# Side-chain replacements in a nanobody against a Cro/CI regulator

The target was a Cro/CI family transcriptional regulator from Halomonadaceae: MSGHLTLKEFVAKHNQYAVAEMMGVSQGAVSQMIRANRDIRVAPDQRMECGYRFYEIRPLGKNIKAA

The starting binder was a nanobody: QVQLVESGGGSVQAGGSLRLSCAASGYTSGIRIIGWFRQAPGKEREGVAALLIRIGITYYADSVKGRFTVSLDNAKNTVYLQMNSLKPEDTALYYCAARVRFPGPGGGPTFRTYWGQGTQVTVSA

Backbone model:
């Protein structure tokens, strides 16, 4: 949210195989996350081996975008 | 399993250079990311440099860009960290770390991280 990239934006700046290795998942899983439009964000994090952490935003209860 | 053994740490004056080595053994064909972390007393451990082996992409922390270089000798299963223009702020225990890919349930991968014991780098003013 605070200027963190979406997974789709991050993959566009990097290759999808590199992103899969950073995330610790298969390349197919990255493709599927994008096709499913999952709201995955990328944040700088100096504690991570490649300097990025990945997290998913999920609605709780009612649809957050309904406002 | 993967074993990682660091070497090359020591004491140097500011402006000096050191080269760290990390020799990998065991299931080395599974290594996907290998690199270096460091931890100074009273601070959180932080990533320094990493190499995505199959892809050839490198990452560097902003604080070391232009001064440190990570490289791989495939024949020796050894990754190096060349540290130039060292500063007192680089003083830390340096760890080698490897992210290793294994086959997982349903054909998807499982990943584990292995760590070396660390090698001390001390940079005096």
């Amino acid at each position: 949210m605070s200027g963190h990239l979406t997974l789709k934006e991050f993959v566009a700046k990097h290759n999808q195989y590199a992103v899969a290795e950073m995330m610790g998942v298969s390349q197919g899983a990255v493709s599927q996350m994008i096709r499913a439009n999952r709201d995955i964000r990328v944040a700088p994090d100096q504690r991570m081996e490649c300097g990025y952490r990945f997290y998913e935003i999920r609605p709780l209860g009612k649809n957050i975008k309904a406002a | 399993q993967v074993q990682l053994v660091e070497s090359g740490g020591g004491s140097v004056q500011a402006g000096g250079s050191l080269r760290l080595s990390c020799a990998a053994s065991g299931y080395t064909s599974g290594i996907r990311i290998i690199g270096w972390f460091r931890q100074a007393p009273g601070k959180e451990r932080e990533g320094v440099a990493a190499l995505l082996i199959r892809i050839g992409i490198t990452y560097y922390a902003d604080s070391v860009k232009g001064r440190f270089t990570v490289s791989l000798d495939n024949a020796k299963n050894t990754v190096y960290l060349q540290m130039n223009s060292l500063k007192p702020e680089d003083t830390a225990l340096y760890y080698c770390a490897a992210r290793v890919r294994f086959p997982g349930p349903g054909g998807g991968p499982t990943f584990r991280t292995y760590w070396g014991q660390g090698t001390q780098v001390t940079v005096s003013a």

The site comprised the target's helical stretch from Y17 to M23, the flanking loops and the loop from Q46 to C50. The binder reached it with all three CDRs and with framework residues F37, E46 and G47. Numbering is sequential along each chain, not by an antibody scheme.

All structures and effects on binding were inferred from computer predictions, not measured. Each variant was built on and compared with the best design so far, called the reference.

## The CDRs along the helix

The first variant, with R to W at position 32, I to L at 33 and R to E at 54, was predicted to bind far less tightly than the reference. It had no reliable pose. Binder R32 had formed a salt bridge with target E21, which tryptophan cannot do, and the new E54 may have repelled that same acid.

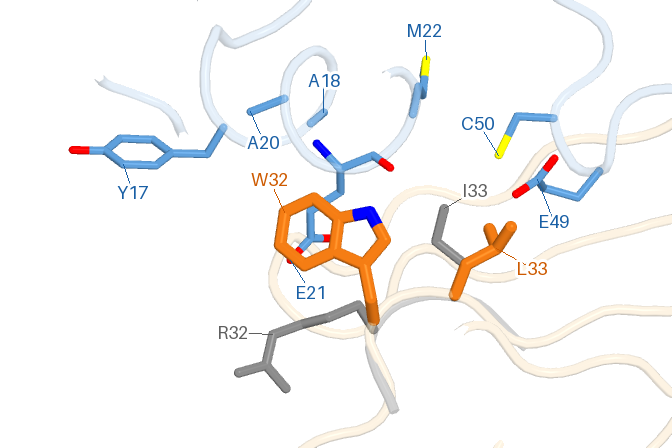
R to W at 32 and I to L at 33, overlaid on the earlier pose near target E21 and E49, with old side chains gray, new ones orange and target residues blue. These views use one predicted model apiece and draw its polar contacts as dashes; the text counts only contacts that most of the models share.

After L to G at position 52 and F to Y at 111, modelled binding moved sharply downward. No dependable pose emerged. Binder L52 had rested on target A18, and F111 on target G24 and V25. Glycine may have left a cavity, but the replacements were not tested separately.

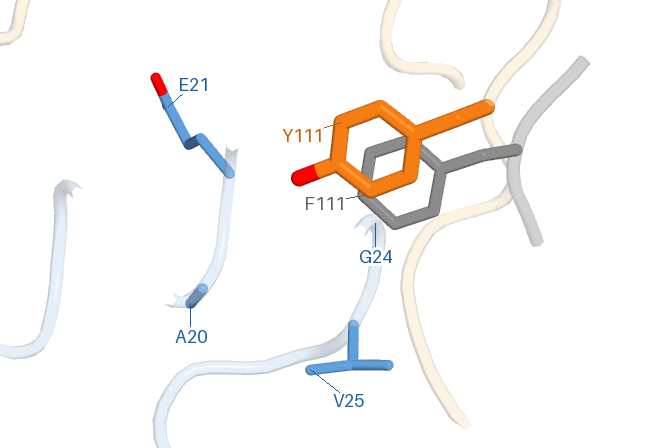
F to Y at 111, near target G24 and V25.

With L to N at position 52 and F to L at 111, predicted binding weakened greatly. The binder's placement was again uncertain. A polar amide against target A18 and the loss of the ring beside target G24 were both plausible costs.

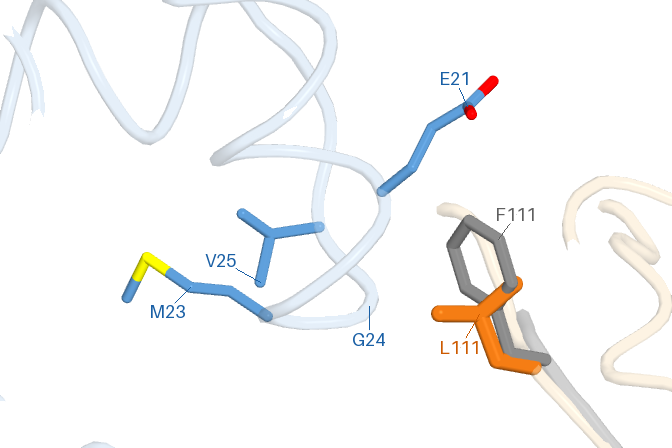
F to L at 111, overlaid on the earlier pose near target G24 and V25.

## CDR3 and the surroundings of target E21 and E49

Given P to R at position 103, the variant was expected to surpass the reference, and it became the new one. Neither side chain touched the target consistently, so any effect was probably indirect. Binder A50 gained packing on target E49 and binder I57 on target N15, while binder I33 lost target E49 and F111 lost target V25.

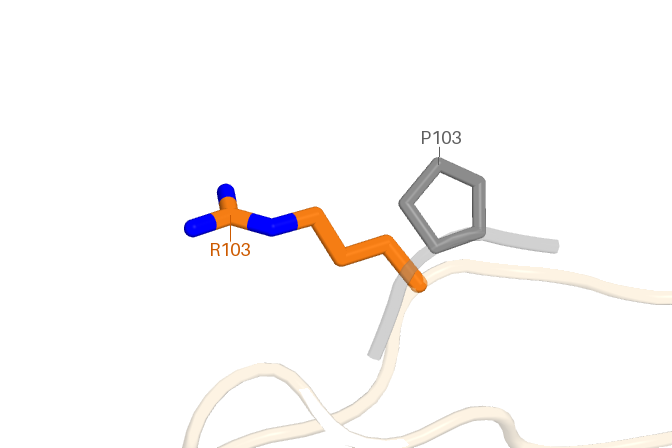
P to R at 103, with no target residue close enough to be drawn.

Replacing R with D at position 99 greatly decreased the predicted affinity. Binder R99 had hydrogen-bonded to the backbone of target E21 and M22 and formed a salt bridge with target E49. Aspartate cannot donate those bonds and would repel the acid, which probably explained why no reliable pose remained.

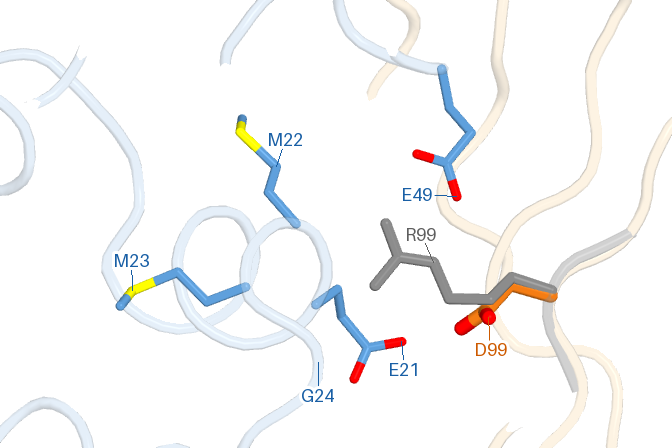
R to D at 99, overlaid on the earlier pose near target E21, M22 and E49.

The variant with R to Y at position 32, L to P at 52 and Y to D at 59 was predicted to bind much less tightly. Its pose was unresolved. It gave up the salt bridge to target E21, the leucine against target A18 and a tyrosine that had hydrogen-bonded to target H14 and covered M22 and C50. Any of these losses could have mattered.

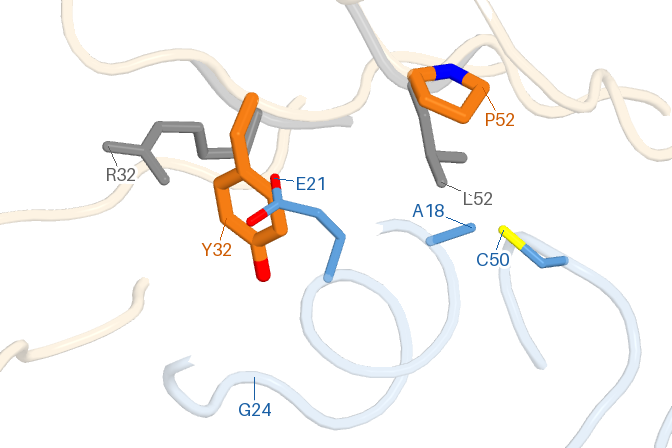
R to Y at 32 and L to P at 52, overlaid on the earlier pose near target A18 and E21.

After I to V at position 34 and T to R at 113, modelled binding moved upward, and both were carried forward. Binder position 34 had no lasting target contact either way. T113 had also had none, but R113 formed a salt bridge with target E49. That charge pairing was the likelier cause, although it was not isolated. Binder I33 also shifted from target E21 to E49.

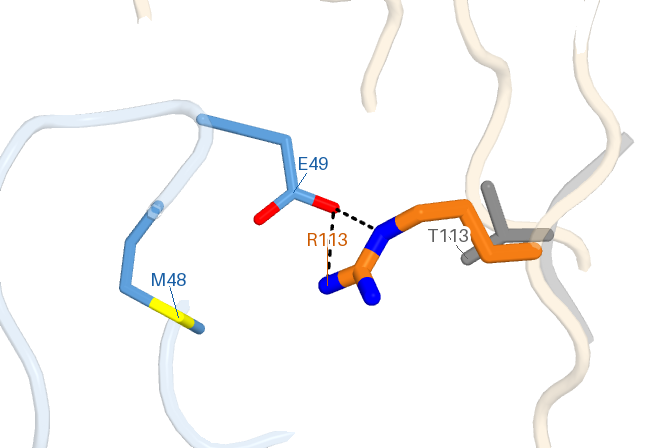
T to R at 113, near target M48 and E49.

With I to W at position 33, F to Q at 111 and R to G at 113, predicted binding fell steeply. No trustworthy pose was found. Glycine removed the new salt bridge, tryptophan may have been too bulky against target E49, and glutamine offered no ring to lay on target G24.

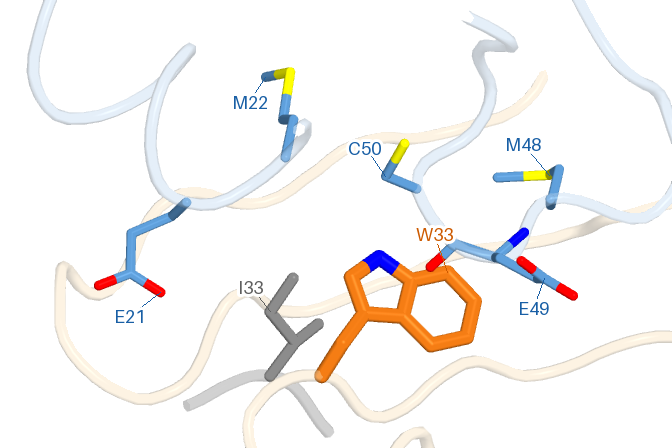
I to W at 33, near target E21, E49 and C50.

Given R to L at position 101, T to V at 110 and F to W at 111, the variant was expected to fall short of the reference. Binder positions 101 and 110 stayed without regular target contact. W111 kept the packing on target G24 and added a hydrogen bond to its backbone, so the contacts did not explain the decline.

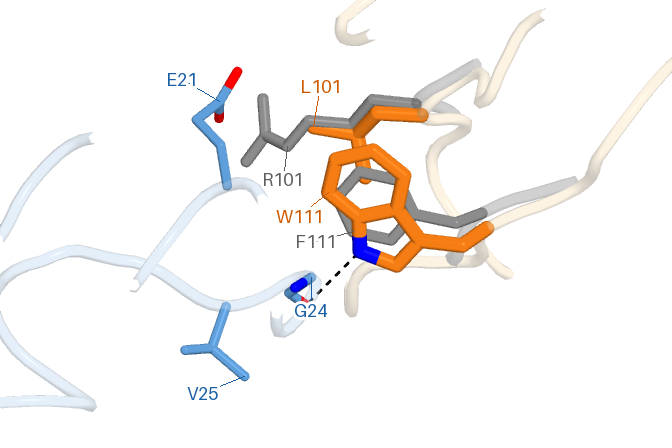
F to W at 111 and R to L at 101, with target E21, G24 and V25.

## CDR2 and neighbouring contacts across the helix

Replacing I with L at position 55 left the predicted affinity about the same, and the reference stayed. Both side chains packed on target Y17 and A18, suggesting that this patch accepted either branching pattern.

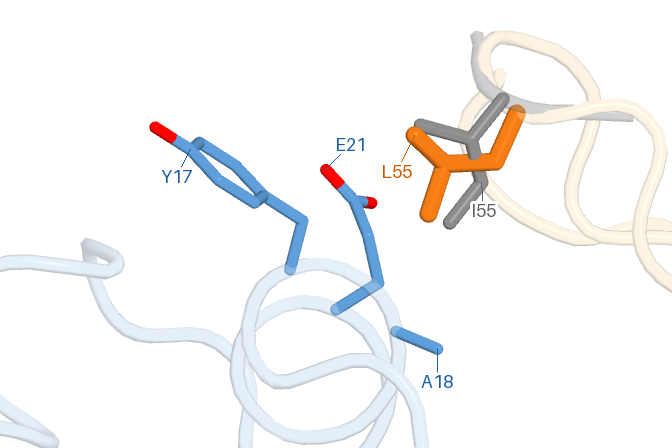
I to L at 55, near target Y17 and A18.

The variant with R to H at position 32 and Y to E at 59 was predicted to bind far less tightly. Binder H32 made a hydrogen bond to target E21 in place of the salt bridge, and binder R54 paired with that acid instead. Binder E59 still touched target M22 and C50 but lost target H14 and Y52. A carboxylate probably suited this largely nonpolar patch poorly.

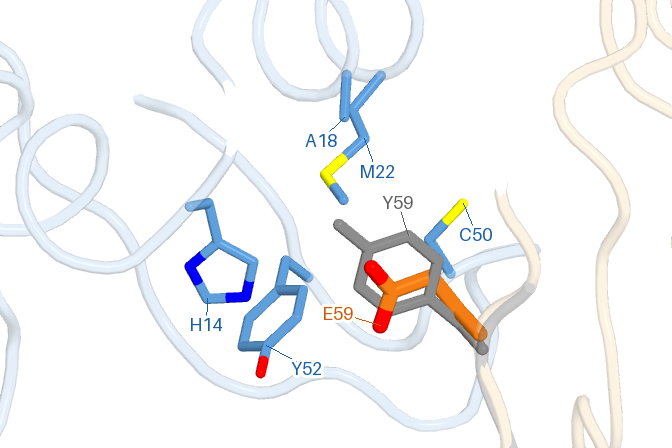
Y to E at 59, near target H14, M22, C50 and Y52.

After A to L at position 50, L to H at 52 and I to T at 57, modelled binding dropped a long way. The pose shifted. Binder L50 kept target C50 but lost E49, binder H52 lay on target M22 instead of A18 and E21, and binder T57 left target N15 and only grazed H14. Added bulk at 50 or 52 may have displaced the binder.

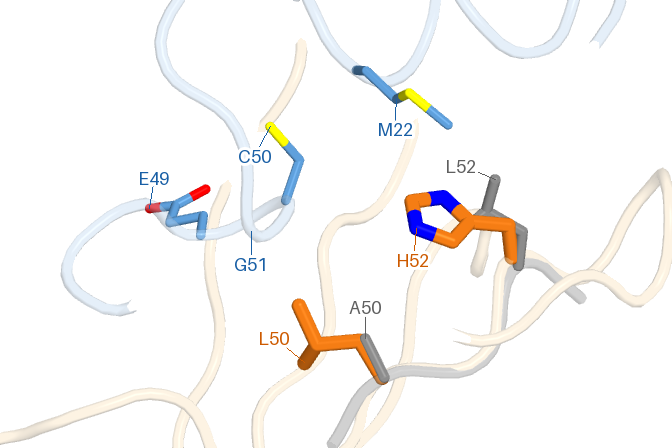
L to H at 52 and A to L at 50 near target M22, E49 and C50, with the old binder overlaid on the new pose.

With R to P at position 32 and I to R at 33, predicted binding weakened severely. The binder found no reliable pose. Proline removed the salt bridge to target E21 and may have distorted CDR1. An arginine one position along, where isoleucine had packed on target E49, did not compensate.

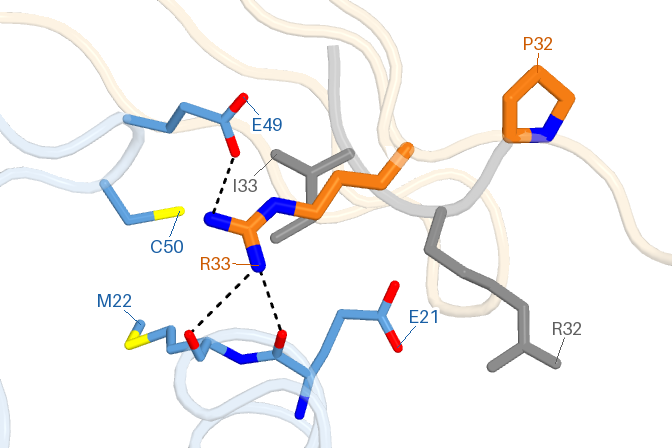
I to R at 33 and R to P at 32, near target E21 and E49.

Given I to V at position 53, I to L at 55 and F to H at 111, the variant was expected to outdo the reference, and all three were kept. Binder position 53 remained out of steady contact, and L55, neutral on its own earlier, still lay on target Y17 and A18. Binder H111 packed on target G24 and hydrogen-bonded to its backbone, while Y59 lost its bond to target H14. The compact histidine may have helped, but it was not isolated, and W111 had made a similar bond in a variant that fared worse.

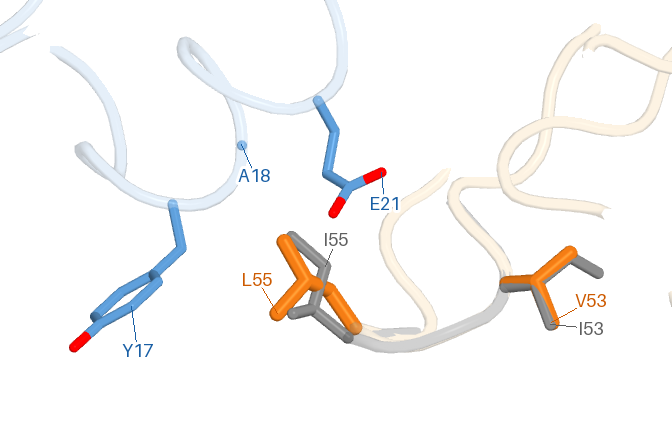
I to L at 55 and I to V at 53, with target Y17, A18 and E21.

## Between the helix and the E49 loop

Replacing R with V at position 99 sharply decreased the predicted affinity. Binder V99 packed on target E49 but formed neither the salt bridge nor the backbone bonds to target E21 and M22. A new pairing of binder R54 with target E21 did not make up for this. Since valine is uncharged, losing arginine's interactions appeared costly even without repulsion.

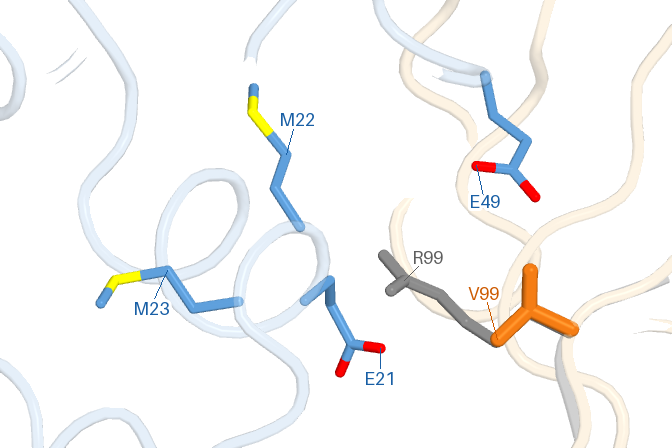
R to V at 99, near target E21, M22 and E49.

The variant with L to F at position 52 was predicted to bind less tightly than the reference. The ring kept target A18 and E21 and also reached M22 and C50, while binder A50 lost its contact with target C50. The wider contact may have come at the price of crowding.

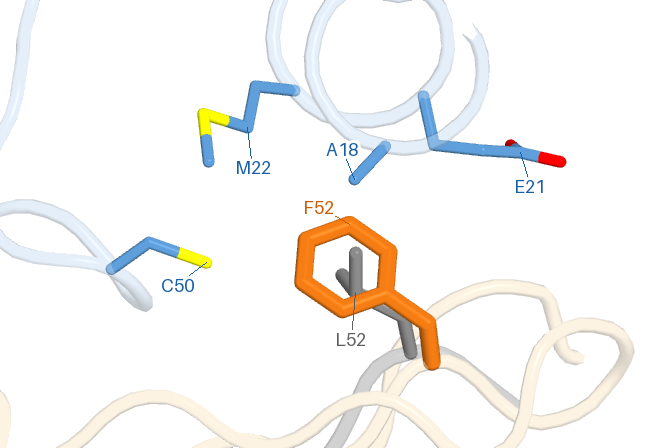
L to F at 52, near target A18, E21, M22 and C50.

After L to Y at position 52 and H to T at 111, modelled binding moved far downward. No credible pose remained. Tyrosine may have crowded the helix as phenylalanine seemed to, and threonine was probably too short to preserve histidine's bond to target G24.

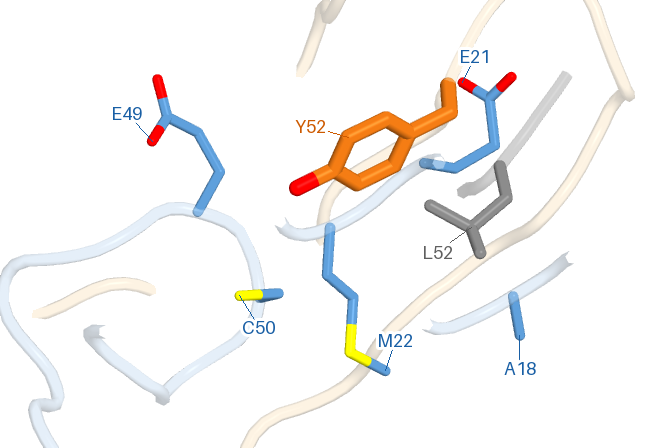
L to Y at 52, near target A18, E21, M22 and C50.

## The interface as a whole

The best design carried V34, V53, L55, R103, H111 and R113. It had a confidently modelled interface and was predicted to bind far better than the start: QVQLVESGGGSVQAGGSLRLSCAASGYTSGIRIVGWFRQAPGKEREGVAALLVRLGITYYADSVKGRFTVSLDNAKNTVYLQMNSLKPEDTALYYCAARVRFRGPGGGPTHRRYWGQGTQVTVSA

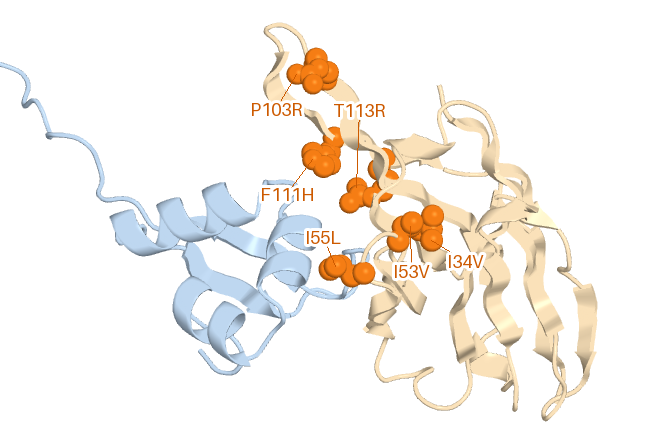
The final complex, with the target pale blue, the binder pale orange and side chains that differ from the start as orange spheres.

The predictions favored positive charge facing the target's acids. The clearest case was binder R99, which linked target E49 to the backbone of E21 and M22. Binder R32 against target E21 and R113 against target E49 fitted the same pattern, though neither was tested alone. R103 was favored without a steady contact.

Along the target helix, they favored medium aliphatic side chains: leucine at binder position 52, and leucine or isoleucine at 55. The best design also kept I33 and a small A50 against target E49, Y59 over target M22, C50 and Y52, and a compact, hydrogen-bonding ring at 111 beside target G24.

The replacements to avoid, by these predictions, were aspartate or valine at binder position 99 and phenylalanine at 52. Other residues at 52, acids at 59, loss of R32 and non-aromatic residues at 111 also fared badly, but only in combinations, so their individual costs remained uncertain.